User: The target is chorismate mutase from Streptococcus: MELEKIRQEIDSIDKELVRLLERRMHCVEDVIRYKETHQNPVLDRAREDEVLANVAGLVQEKRYEETILATYRDLMKRSRGYQADQLDAD

The starting antibody Fv, with heavy (HC) and light (LC) chains each numbered sequentially, is: VH: QVQLVQSGAEVKKPGASVKVSCKGSGYNFKRSITHWVRQAPGQRLEWIGEIYHLERYAKYNQKFKGRVTLTVDISASTAYMELSSLRSEDTAVYYCARLDFDSDDNSFDIWGQGTLVTVSS VL: DVVMTQSPLSLPVTPGEPASISCRSSQSLPPYSPYTTVNWYLQKPGQSPQLLIYGVSNRASGVPDRFSGSGSGTDFTLKISRVEAEDVGVYYCMQGSHDTFTFGQGTKVEIK

Advisor: All structures and binding effects here are computed and would need confirming by experiment.

User: The first step is HC E55Q with Y57I. HC E55 touches target P41 and hydrogen-bonds to the V42 backbone, while HC Y57 rests on target Q39 and P41. Is the variant a tighter or looser binder than the start?

Advisor: Tighter, by prediction, so both substitutions stay. HC Q55 keeps those contacts, adding target L87 and a bond to the N40 backbone. HC I57 covers target Q39, N40 and P41. An amide both donates and accepts hydrogen bonds, which may suit this loop's backbone, though neither substitution is isolated.

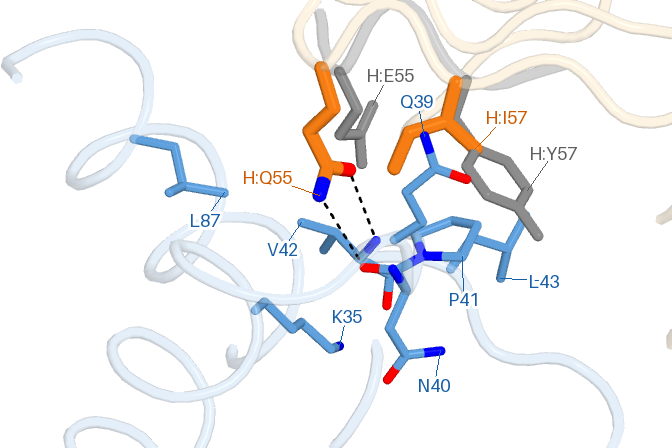
HC E55Q and Y57I by target Q39 to L43 and L87, with old side chains gray, new ones orange and target residues blue. Dashes in these pictures mark polar contacts in a single prediction; the text goes by what most predictions agree on, which may be fewer bonds.

User: LC Y32 contacts target A56, E65 and L69, and LC H98 touches target A46 and hydrogen-bonds with R45 and D49. Does LC Y32T with H98Y undermine the best design so far?

Advisor: Yes, predicted binding weakens, and both are dropped. LC T32 only grazes target L52, and LC Y98 finds no stable contact. Either loss could be responsible.

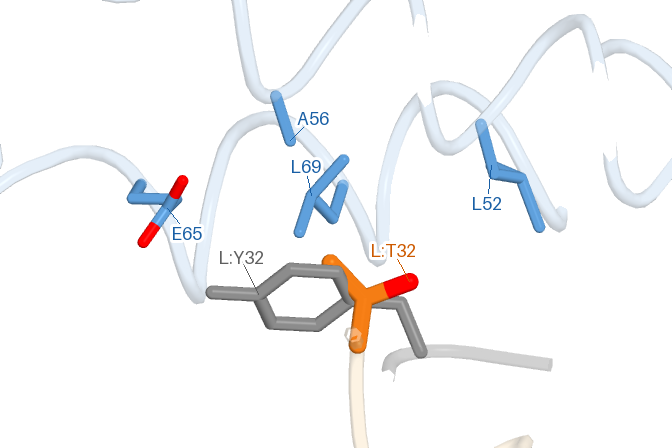
LC Y32T near target L52, A56, E65 and L69.

User: HC L99 only brushes target R45. True or false: HC L99Q binds less tightly than the best design so far.

Advisor: False; it is predicted to bind more tightly and is kept. HC Q99 hydrogen-bonds to target R45, probably giving that charged group a polar partner that leucine cannot supply.

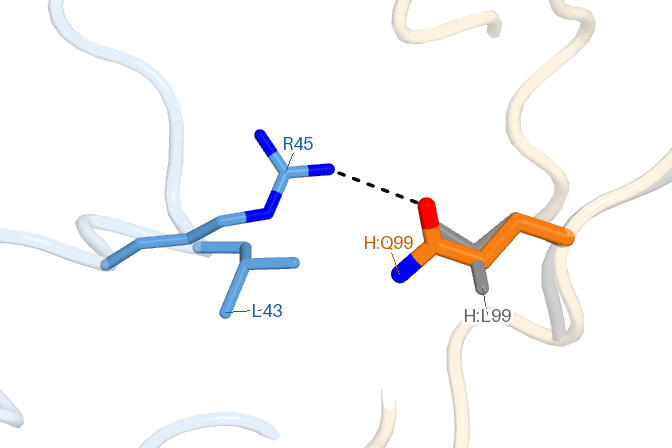
HC L99Q beside target L43 and R45.

User: HC D102 hardly reaches target K77, LC Y32 now lies on target L52, A53 and L69, and LC P34 meets target R73. How does HC D102E with LC Y32H and P34L change affinity?

Advisor: It probably rises, as modelled, and all three carry forward. HC E102 makes a backbone hydrogen bond with target R80, and LC H32 sits on target A56 and L69. LC L34 contacts target L52 and R73 and forms a backbone bond with D49. Unlike proline, leucine has a backbone NH to donate, which may help, but the credit cannot be divided.

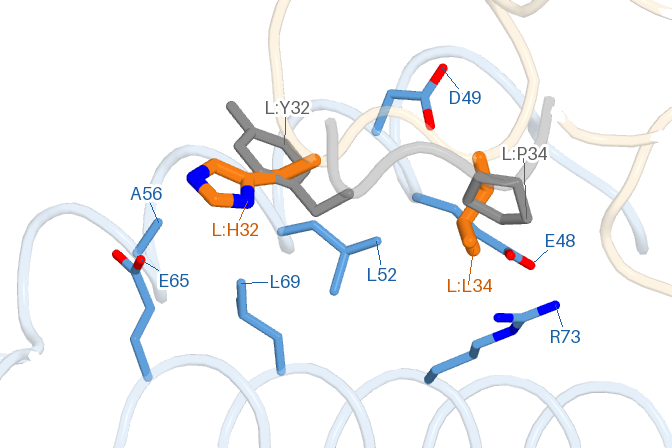
LC Y32H and P34L among target D49, L52, A56, L69 and R73.

User: HC I57 covers target Q39 to P41, HC D104 forms a salt bridge with target R73, and LC L34 contacts target D49, L52 and R73. How does HC I57Y and D104Q with LC L34N stack up against the best design so far?

Advisor: Behind it in predicted binding, so none stays. HC Y57 touches only target P41. HC Q104 and LC N34 both hydrogen-bond with target R73, but the salt bridge is gone. Losing that charge pair or the loop coverage may outweigh the new bonds.

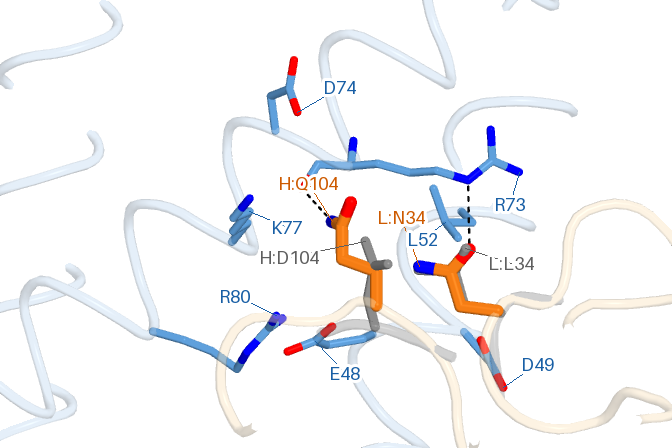
LC L34N and HC D104Q near target D49, L52, R73 and K77.

User: HC F101 nestles against target V42, R80 and A84. Is HC F101L tighter or looser than the best design so far?

Advisor: Neither; computed affinity is about equal, and phenylalanine stays. HC L101 trades that packing for a backbone hydrogen bond with target R80, which may compensate.

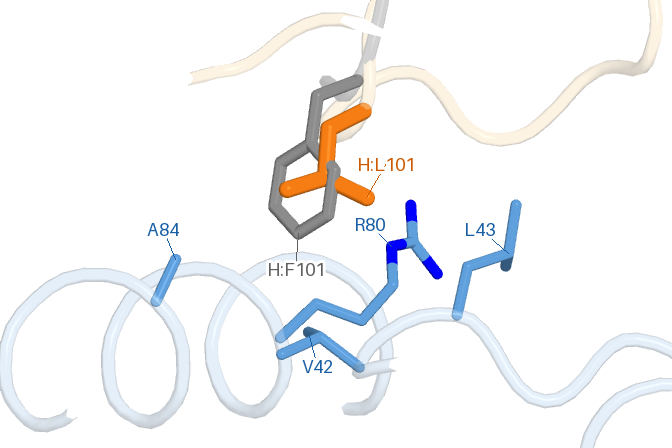
HC F101L amid target V42, L43, R80 and A84.

User: HC F101 has that same packing, and HC E102 has its backbone bond with target R80. Does HC F101L with E102L undermine the best design so far?

Advisor: No, it keeps pace in the predictions, but is not adopted. Both leucines make backbone bonds with target R80, and HC L101 touches target L43. Such bonding presumably needs no glutamate side chain.

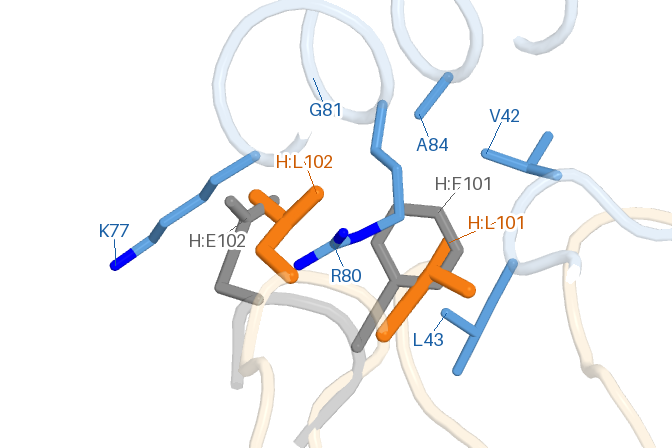
HC F101L and E102L by target V42, L43, R80 and A84.

User: The next step pairs HC E102L with LC G96S. The glutamate bonds with target R80, while the glycine has no lasting contact. True or false: this binds less tightly than the best design so far.

Advisor: False; predicted binding is roughly equal, and neither is kept. HC L102 retains the backbone bond and leans on target R80. LC S96 also makes no lasting contact, which may be why it seems to matter little.

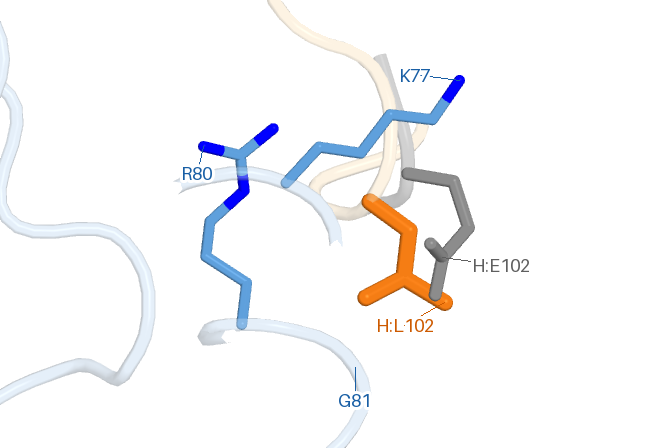
HC E102L beside target K77, R80 and G81.

User: LC T36 has a backbone hydrogen bond with target D49. How does LC T36N change affinity?

Advisor: It probably leaves it unchanged, by prediction, so threonine remains. LC N36 makes the same bond, which apparently works with either side chain.

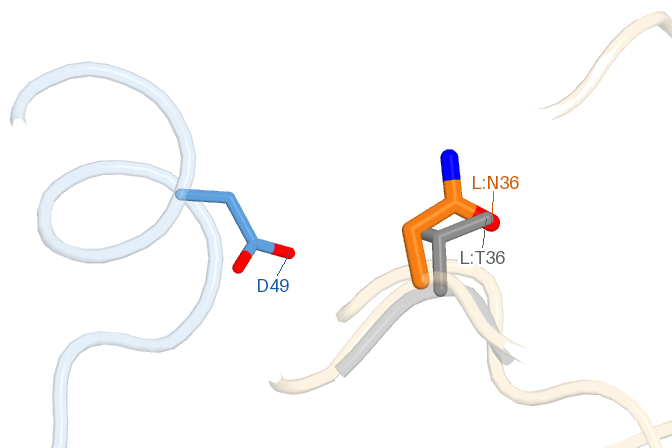
LC T36N next to target D49.

User: HC K30 forms a salt bridge with target D88. LC Y35 lies against target L43, R45, E48 and D49, hydrogen-bonding with E48, D49 and R80. LC H98 engages target R45, A46 and D49. How does HC K30Y with LC Y35K and H98Y compare with the best design so far?

Advisor: Far behind in predicted binding, and it is discarded. HC Y30 touches target D88 without pairing charges, and LC Y98 loses its hold. LC K35 bridges to target D49 and touches L52, likely a poor exchange for tyrosine's network, though any of the three could contribute.

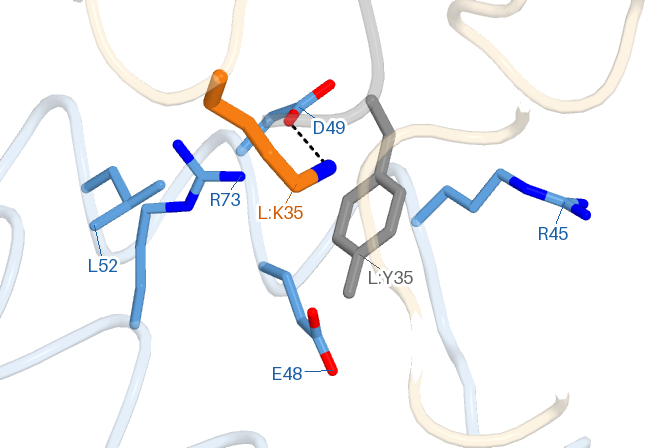
LC Y35K near target R45, E48, D49 and L52, with the old binder laid onto the new pose.

User: HC D105 has no consistent target contact. Does HC D105Y undermine the best design so far?

Advisor: Yes, predicted binding falls sharply, so aspartate stays. HC Y105 reaches target R73, but the backbone bonds from HC E102 to target R80 and LC L34 to target D49 disappear. In this setting, the bulky ring may displace neighbouring loops.

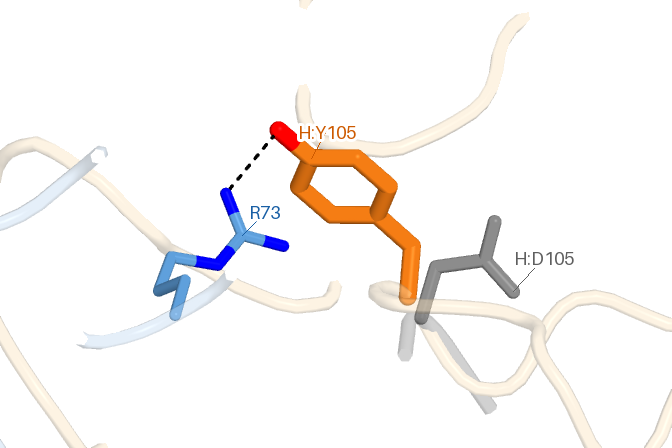
HC D105Y beside target R73.

User: HC R31 touches target A84 and forms salt bridges with D85 and D88, while HC N106 hydrogen-bonds to target R45. True or false: HC R31F with N106W binds less tightly than the best design so far.

Advisor: True, far less tightly by prediction, and both are rejected. HC F31 rests on target A84 and D88, and HC W106 on target L43 and R45. The pose shifts, and HC Q99 also loses its bond to target R45. Aromatic packing seems a poor replacement for these polar partners.

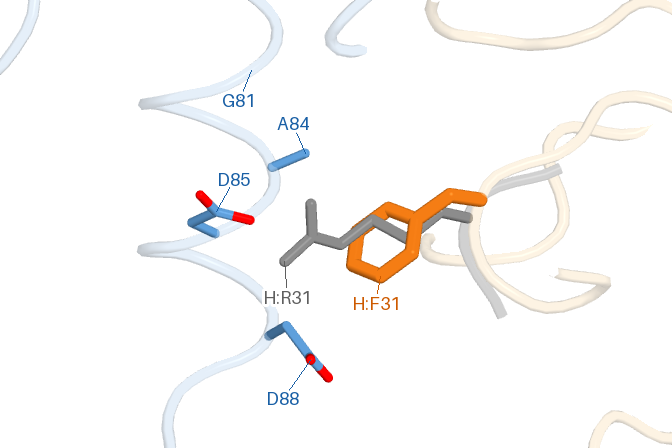
HC R31F by target G81, A84, D85 and D88.

User: HC Q55 bonds to the backbone of target N40 and V42, HC E102 bonds with target R80, and LC L34 contacts target D49, L52 and R73. How do HC Q55E and E102F with LC L34P change affinity?

Advisor: They probably lower it greatly, as computed, and none is kept. HC E55 loses the bond to target N40, HC F102 trades its bond for contact with target G81, and LC P34 makes no steady contact. The lost backbone bonds are a plausible shared cause.

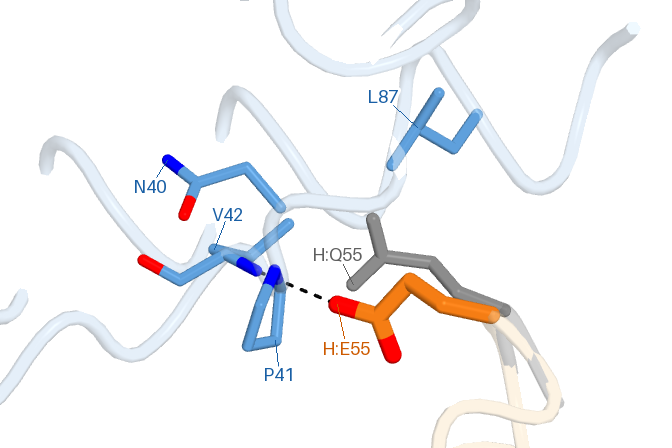
HC Q55E near target N40, P41, V42 and L87.

User: With HC E102 still making its backbone bond with target R80, how does HC E102L alone stack up against the best design so far?

Advisor: Roughly level in modelled binding, so glutamate remains. HC L102 preserves the bond and touches target K77, suggesting that the negative charge is dispensable.

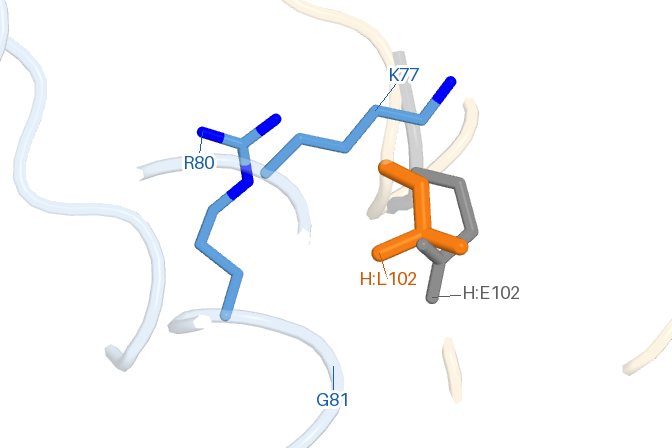
HC E102L with target K77, R80 and G81.

User: HC F101 sits on target V42, R80 and A84, HC D105 has no regular target partner, and LC T36 bonds with target D49. Is HC F101L and D105Y with LC T36N tighter or looser than the best design so far?

Advisor: Neither; predicted affinity roughly matches, and the design is unchanged. HC L101 touches target V42, LC N36 keeps the bond, and HC Y105 only skims target R73. The large penalty of HC D105Y alone is absent. Its companions might make room for the ring, but the contacts do not settle why.

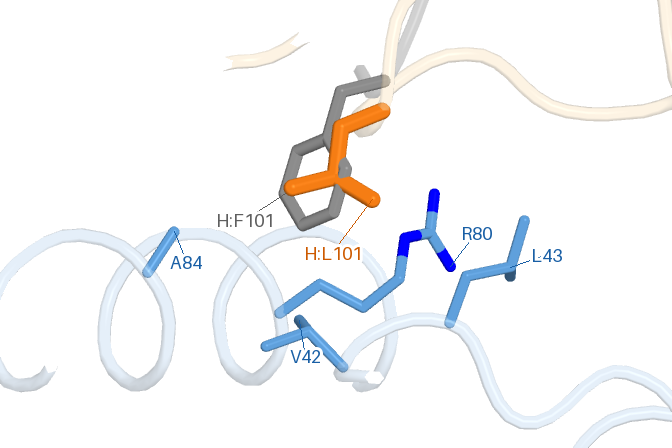
HC F101L near target V42, L43, R80 and A84.

User: Which design is best overall?

Advisor: The one from step four, carrying HC E55Q, Y57I, L99Q and D102E with LC Y32H and P34L. It is predicted to bind far better than the start, with moderate confidence in the interface: VH: QVQLVQSGAEVKKPGASVKVSCKGSGYNFKRSITHWVRQAPGQRLEWIGEIYHLQRIAKYNQKFKGRVTLTVDISASTAYMELSSLRSEDTAVYYCARQDFESDDNSFDIWGQGTLVTVSS VL: DVVMTQSPLSLPVTPGEPASISCRSSQSLPPHSLYTTVNWYLQKPGQSPQLLIYGVSNRASGVPDRFSGSGSGTDFTLKISRVEAEDVGVYYCMQGSHDTFTFGQGTKVEIK

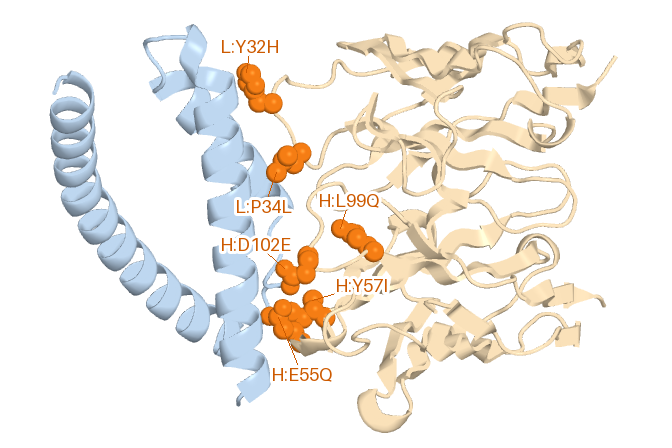
The final complex, with the target pale blue, the binder pale orange and side chains that differ from the start as orange spheres.

User: What does this target want from a binder?

Advisor: The predictions favor polar partners for its charged residues. Target R45 takes HC E50, Y52, Q99 and N106, with Q99 the only gain shown in isolation. Basic HC K30 and R31 meet the target's acidic D85 and D88 patch, and acidic HC D104 meets target R73.

They also favor an amide at HC 55 and isoleucine at HC 57 against the target's Q39 to V42 loop. Around target D49, they favor leucine at LC 34, tyrosine at LC 35 and histidine at LC 98, combining packing with hydrogen bonds. HC 101 and 102 tolerate leucine, and LC 36 tolerates asparagine.

They disfavor swapping charge pairs or hydrogen-bonding residues for bulky aromatics, and putting proline at LC 34, though that evidence comes from combined substitutions. Even a position without target contact, such as HC 105, can be costly to enlarge, depending on the residues around it.